Student: The target is a bacterial L-2,4-diaminobutyric acid acetyltransferase.

Target sequence: MLTAGQNPAQDPDRSPPIRFERPTPADGAAIWELVATTTLDLNSPYAYVLWGDHFAATSCLARDDRGLVGFVMGHRVPARPDTLFVWQVGVTERARGTGLASRLLDEVWSGQPDVRHLEATVTPSNTASDRLFRSFGARHDAPVHVEPAYDEAHFPGQGHEAEILYRIGPVRRGAP

Starting minibinder: MRVKDVTVPYKGKQIRVVIRYDDDDPNMADVEISEDGRVVERGRMRSKQADQLLMLVILAAMDS

The predicted pose of the binder on its target:
């Protein structure tokens, strides 16, 4: 569901600038609170603290003068270090429809100049993430491959929604 | 009852993650996280999220 990105209490010509920054452990609570207001799967607060502690270099926050408005959390794939895997990306409701999630992906991507691939797993019902990752491939002139995938930690004896792997790349660094 | 009980060193602390998968609802698990024997978090979550948390903790310990 798309929301009109209007804030009627604010002067539209004076929208505050978005600042992009690396998370720290102190940001974990704010990220957790943001995720709790969304439809994203909420992980433990410990996970978000650890992301800001150990995985900050492959992650990015977006802030305005009112606080946190978006994030992307990722890590390099240990067996394939030229690949950046995106765990979660989310924005506040007031930032939806503004292109912020795409900007967050581009920020974390630009911070990793030796990475050639971007990966994520997406459930089939998540059309917003489908559009986000396909848009990333198009904007970077890179192929998008979509194939079935399973989580590394399988749940025995259960039916679960299929996970779809998006692999984007290779991306030529310095591309137009 | 399936249980994963893993302890790893991270930044001078021993981080223990215990995941108890629900026998009646295998999509759910109870998780306990301890630092040097002190419980810092306890909660019920989807089994996929519990496994992702454990993987994150292991990756942090290996890559630090």
């Amino acid at each position: 569901m798309l929301t009109a990105g209007q804030n009627p209490a604010q002067d539209p010509d004076r929208s505050p600038p978005i600042r992009f920054e690396r998370p720290t452990p102190a940001d974990g609570a704010a990220i957790w609170e943001l995720v709790a207001t969304t439809t994203l799967d909420l992980n433990s607060p410990y996970a978000y603290v650890l992301w800001g502690d150990h995985f900050a270099a492959t992650s990015c926050l977006a802030r305005d003068d009112r606080g946190l408005v978006g994030f992307v959390m990722g890590h390099r794939v240990p067996a394939r270090p030229d690949t950046l895997f995106v765990w979660q990306v989310g924005v506040t409701e007031r930032a939806r429809g503004t292109g912020l999630a795409s900007r967050l992906l581009d920020e974390v991507w630009s911070g990793q100049p030796d990475v050639r691939h971007l990966e994520a797993t997406v459930t089939p019902s998540n059309t917003a993430s489908d559009r986000l990752f396909r848009s990333f491939g198009a904007r970077h002139d890179a192929p998008v491959h979509v194939e079935p995938a399973y989580d590394e930690a399988h749940f025995p004896g259960q039916g679960h929604e299929a996970e779809i792997l998006y692999r984007i790349g290779p991306v030529r660094r310095g591309a137009p | 009852m399936r249980v994963k009980d893993v302890t790893v060193p991270y930044k001078g602390k021993q981080i223990r993650v215990v995941i108890r998968y629900d026998d009646d609802d295998p999509n759910m698990a109870d998780v306990e996280i301890s630092e040097d024997g002190r419980v810092v978090e306890r909660g019920r979550m989807r089994s996929k999220q519990a496994d992702q948390l454990l993987m994150l903790v292991i990756l942090a310990a290996m890559d630090s």

Tutor: Every structure and effect described here comes from a computer prediction of the interface, not from measurement.

Student: What does Y10R/E35P do? The binder's Y10 lies against target L50, D53 and H54 and hydrogen-bonds to D53, while its E35 hydrogen-bonds to target Y46.

Tutor: The variant is a far poorer predicted binder, with no reliable placement on the target. Losing the aromatic ring could matter, as could putting proline in a strand, but their effects can't be separated.

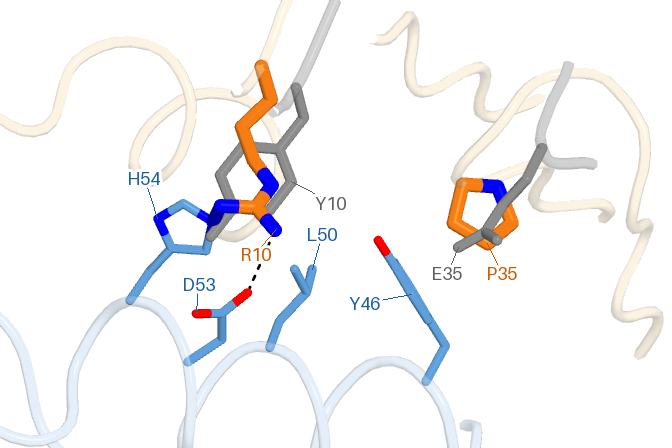
Y10R/E35P near target Y46, L50, D53 and H54, with old side chains gray, new ones orange and target residues blue. These views use one predicted model apiece and draw its polar contacts as dashes; only those that persist from model to model count as bonds in the text.

Student: And I58E? I58, in the binder's helix, makes no consistent contact with the target.

Tutor: That is expected to help, and it becomes the running best. E58 stays clear of the target too. Binder K48 gains contact with target H160, and binder Y10 and K11 lose their packing against target D53, but these shifts don't explain the gain.

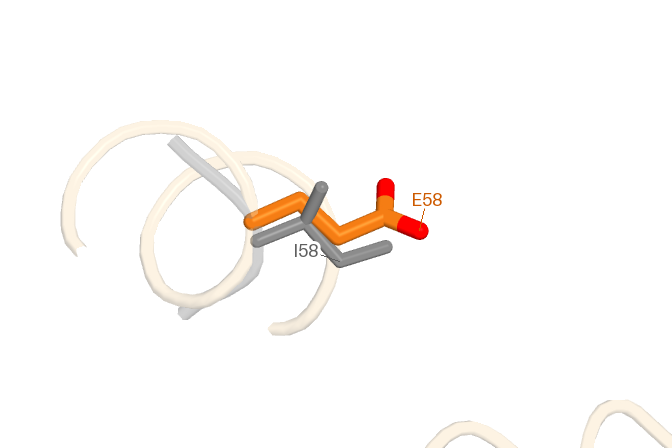
I58E, with no target residue near enough to be drawn.

Student: What about R46E/L53F? The binder's R46 only grazes target G159 and H160, and its L53 rests on target A47.

Tutor: The pair is predicted to be very harmful, leaving no credible complex. Phenylalanine may be too bulky against the target's helix, or the charge reversal may be responsible.

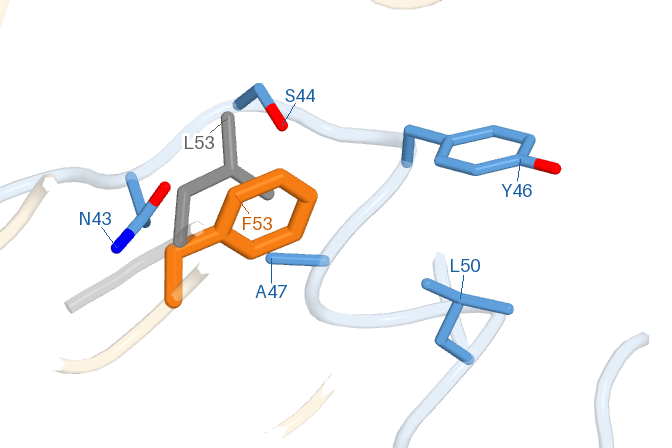
L53F beside target N43, S44, Y46, A47 and L50.

Student: Suppose that same lightly touching arginine changes alone, with R46Y.

Tutor: It is computed to be unfavorable. The tyrosine finds no lasting contact, binder K48 leaves target H160, and binder L53 picks up target S44. A flexible positive side chain may suit this spot near the target's acidic residues, though the contacts don't establish that.

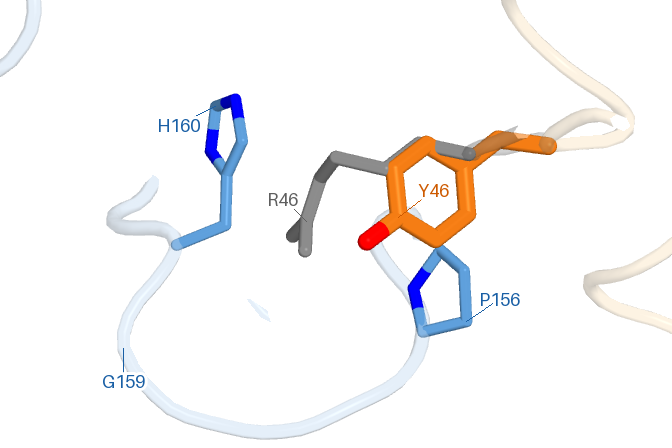
R46Y near target P156, G159 and H160.

Student: How does L56Y fare? The binder's L56 sits among target A47, L50, W51 and F55.

Tutor: It is expected to hurt badly, and no dependable binding arrangement emerges. Leucine probably fills this hydrophobic hollow already, leaving little room for a larger ring with a polar hydroxyl.

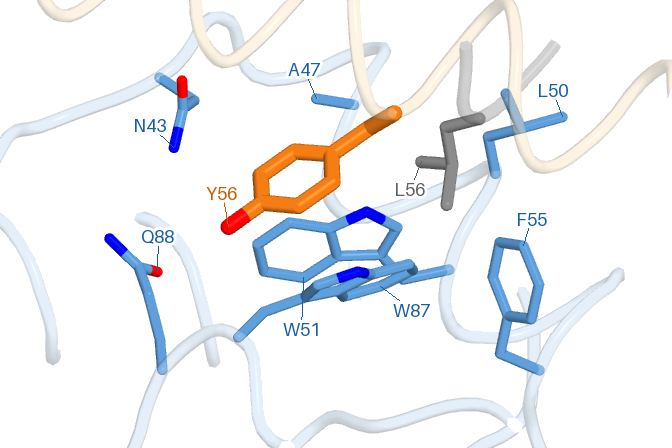
L56Y among target N43, A47, L50, W51, F55, W87 and Q88.

Student: Take Q14E/M55F. The binder's Q14, on a strand, has no regular partner on the target, and its M55 leans on target W87.

Tutor: This variant is a better predicted binder and takes over as the running best. E14 still has no partner, while the binder's new F55 meets target H75, H154 and F155. Binder K48 loses target H160. A ring plausibly suits those aromatic neighbors, but neither edit can be credited alone.

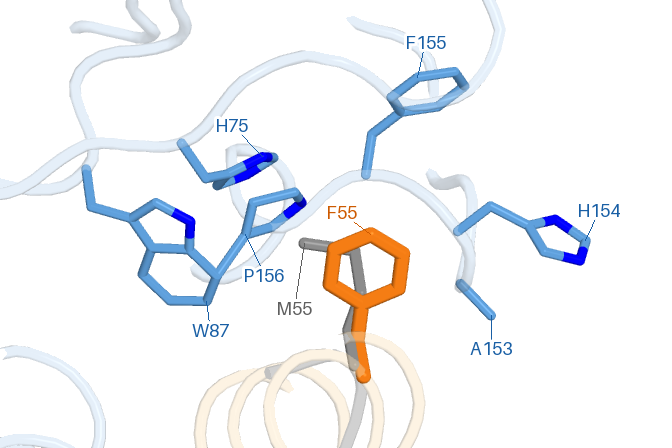
M55F with target H75, W87, A153, H154, F155 and P156.

Student: What if F55L replaces the binder ring that touches target H75, H154 and F155?

Tutor: The edit is predicted to be harmful. Leucine touches target W87 and F155 but misses both histidines. Binder Q49 gains target L42, while packing is lost between binder E35 and target Y46, and between binder L56 and target W87. Perhaps the short, branched side chain fits this space less well.

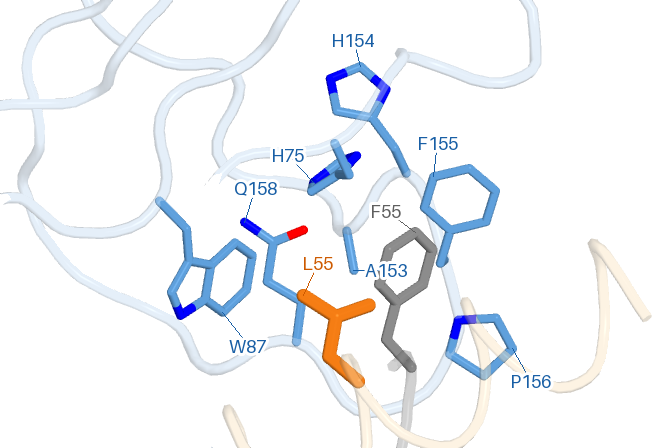
F55L with target H75, W87, A153, H154, F155, P156 and Q158.

Student: How about K11Y/Q52S? The binder's K11, in a loop, forms a salt bridge with target D53, and its Q52 lies against target W87 and P156.

Tutor: Together they are computed to be strongly unfavorable, and the binder's position becomes uncertain. Tyrosine cannot form the salt bridge, and serine probably falls short of W87. Either loss could be the cause.

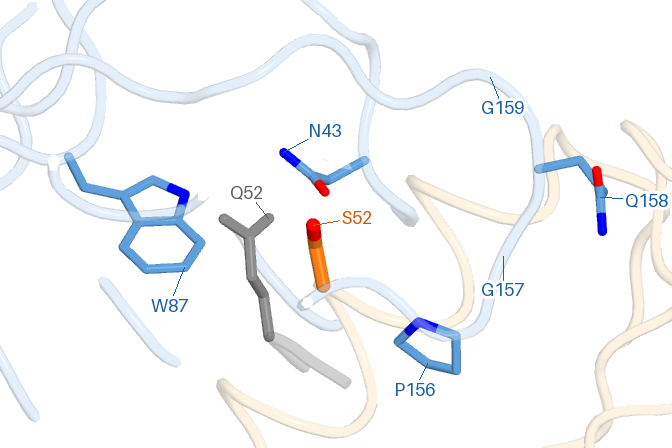
Q52S near target N43, W87, P156, G157, Q158 and G159.

Student: And Q52W by itself, at that same contact with target W87 and P156?

Tutor: That gives a much poorer predicted binder, with no convincing fit. Despite the aromatic surroundings, the space seems to suit slender, polar glutamine better than a bulky double ring.

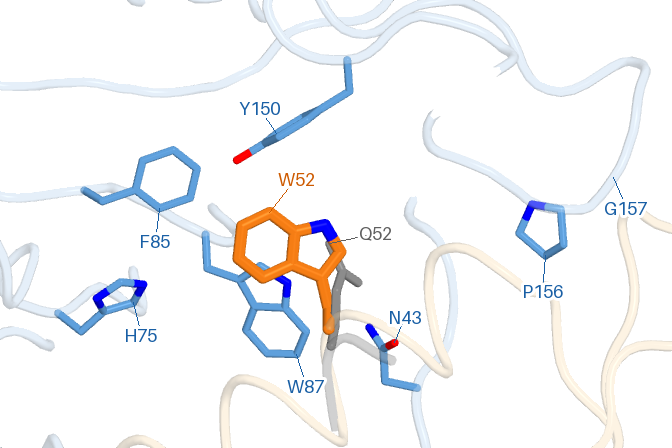
Q52W among target N43, H75, F85, W87, Y150, P156 and G157.

Student: What happens with Q49K/Q52H? The binder's Q49 touches target D41, and its Q52 again has target W87 and P156.

Tutor: The combination is expected to hurt severely, and no trustworthy complex forms. Lysine near an aspartate sounds attractive, but histidine may not reproduce glutamine's reach and shape. The fault could lie with either edit.

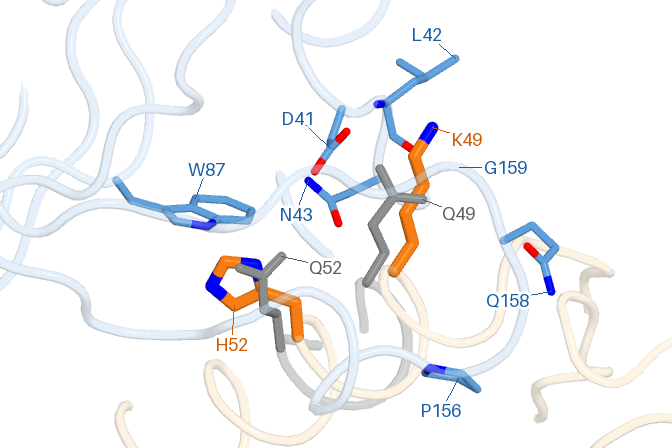
Q49K/Q52H near target D41, L42, N43, W87, P156, Q158 and G159.

Student: Consider I15V. The binder's I15 extends from a strand to target Y46.

Tutor: It is predicted to be harmless, with about the same result, and the running best keeps I15. Valine still reaches Y46, so isoleucine's extra carbon appears dispensable.

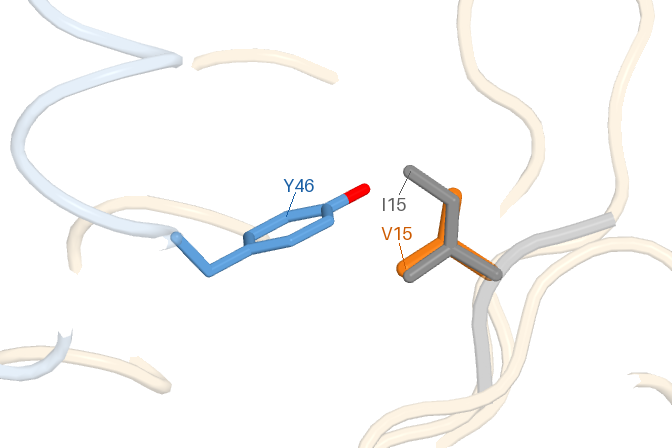
I15V beside target Y46.

Student: And I33V? The binder's I33 also rests on target Y46, from another strand.

Tutor: This one is computed to be favorable and is carried into the running best. Valine keeps the Y46 contact. A smaller side chain may let the ring settle more comfortably, but the contacts show no change that explains it.

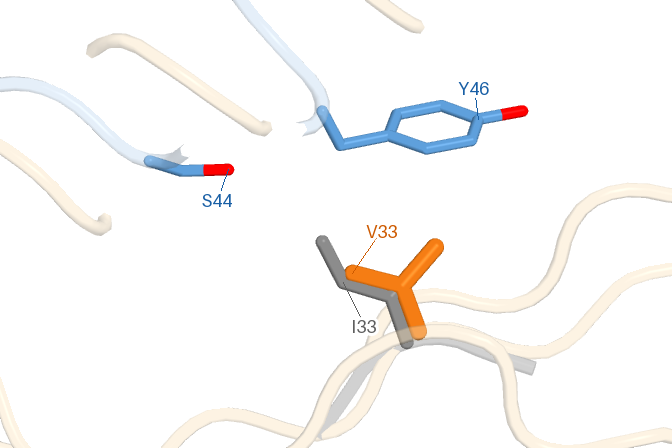
I33V beside target S44 and Y46.

Student: What about E41N/Q49S? The binder's E41 lies against target S44 and P45, hydrogen-bonding to S44 and the backbone of target Y46. Its Q49 now touches target N43.

Tutor: The variant is a far poorer predicted binder and has no well-defined position on the target. Both side chains get shorter, and asparagine also lacks the negative charge that suits the start of the target's helix. Their shares of the loss are unknown.

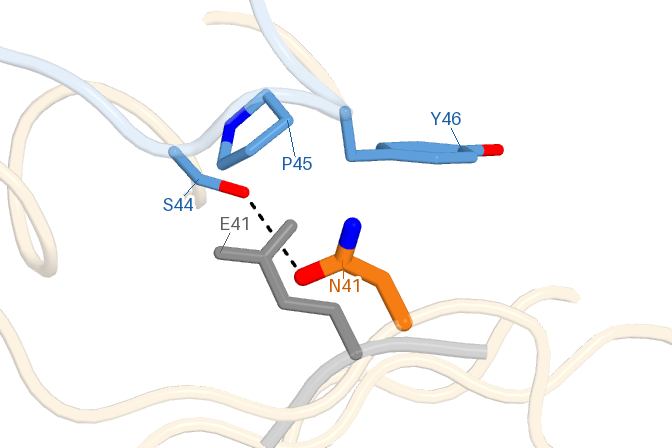
E41N near target S44, P45 and Y46.

Student: How does R46K/F55M turn out? In the running best, binder R46 just brushes target D41, and binder F55 contacts target H75 and W87.

Tutor: It is expected to make little difference and isn't adopted. Lysine has no persistent contact, and methionine keeps W87 but loses H75. Preserving the charge at 46 may be enough, and a ring at 55 seems optional, at least in this pairing. Long, flexible methionine may adapt where leucine cannot.

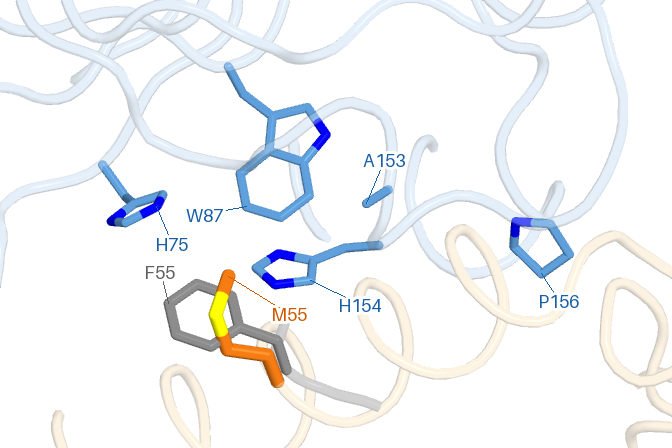
F55M with target H75, W87, A153, H154 and P156.

Student: Suppose E41H alone replaces the binder glutamate that touches target P45 and hydrogen-bonds to target S44 and the Y46 backbone.

Tutor: That is predicted to be highly harmful, with no believable complex. It singles out position 41 as important. A carboxylate can accept hydrogen bonds from both a serine hydroxyl and a backbone amide, an arrangement that histidine, like asparagine, probably cannot match.

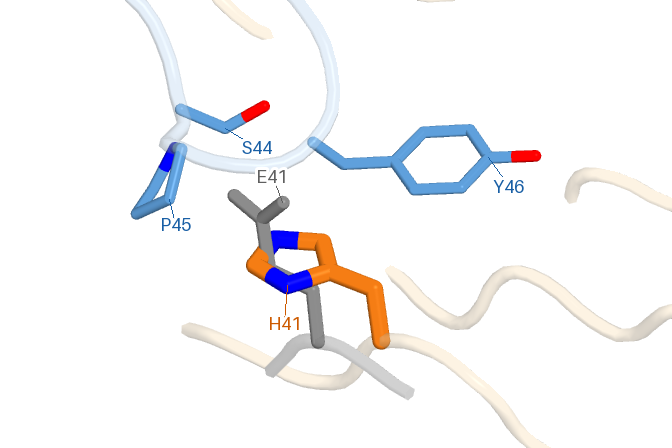
E41H near target S44, P45 and Y46.

Student: What does Y10F do? The binder's Y10 lies against target L50 and H54, with a hydrogen bond to target D53.

Tutor: It is expected to hurt. The ring touches L50, D53 and H54, but the hydrogen bond is gone. Since only the hydroxyl is removed, that bond is the likely difference.

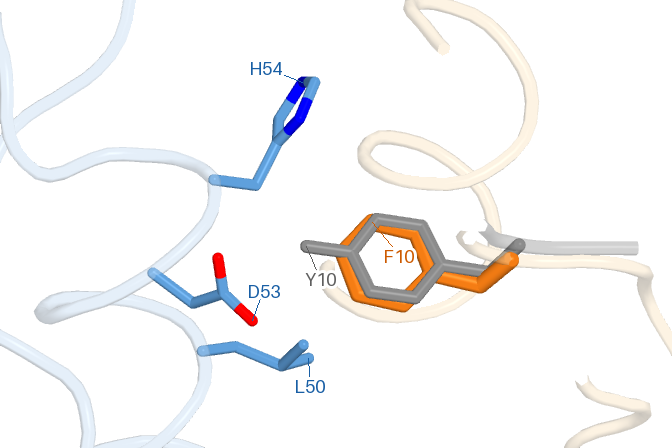
Y10F beside target L50, D53 and H54.

Student: And A60G? The binder's A60, in the helix, nestles against target H54 and F55.

Tutor: The edit is computed to be very unfavorable. Glycine scarcely reaches either residue. Binder Y10 trades packing on target L50 for D53, and binder I15 and E35 lose their packing on target Y46. The methyl group probably fills a small gap, and glycine may also loosen the helix.

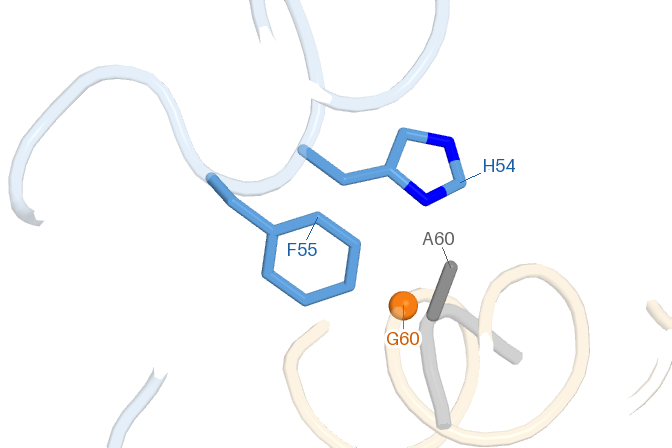
A60G beside target H54 and F55.

Student: Which design comes out best overall?

Tutor: The one carrying Q14E/I33V/M55F/I58E. It is a far better predicted binder than the start, and its interface is modelled with confidence.

Final sequence: MRVKDVTVPYKGKEIRVVIRYDDDDPNMADVEVSEDGRVVERGRMRSKQADQLLFLVELAAMDS

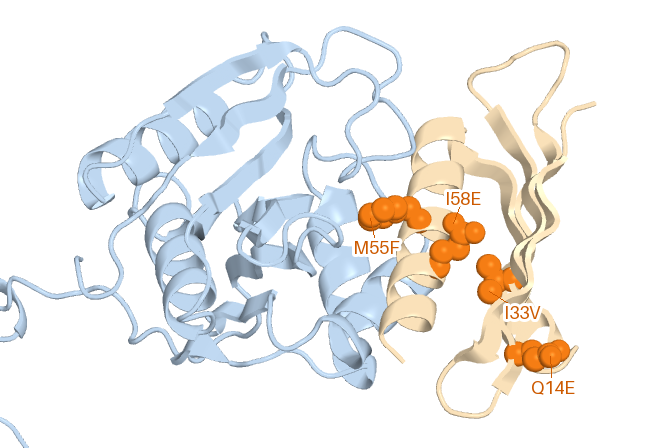
The whole final complex, with the target pale blue, the binder pale orange and side chains that differ from the start as orange spheres.

Student: So what does this target want from a binder?

Tutor: The predictions favor a helix with closely fitted side chains: leucine at binder position 56 against target W51, F55 and W87, alanine at 60 against target H54 and F55, and glutamine at 52 against target W87. At 55 they favor phenylalanine over leucine, with methionine apparently tolerated.

On the binder's strands, they favor glutamate at 41 for target S44 and the Y46 backbone, tyrosine at 10 for target D53, and compact hydrophobic residues around target Y46, with valine at 33 and isoleucine or valine at 15. Away from the main contacts, glutamate at 58 is favored, and arginine or lysine seems suitable at 46.

Binder K11, E35, Q49 and L53 also touch the target, but they change only in paired edits, so their individual worth is uncertain. What the predictions disfavor most clearly is a bulky ring at 52 or 56, glycine at 60, and giving up the hydrogen bonds at 41 or, less severely, at 10.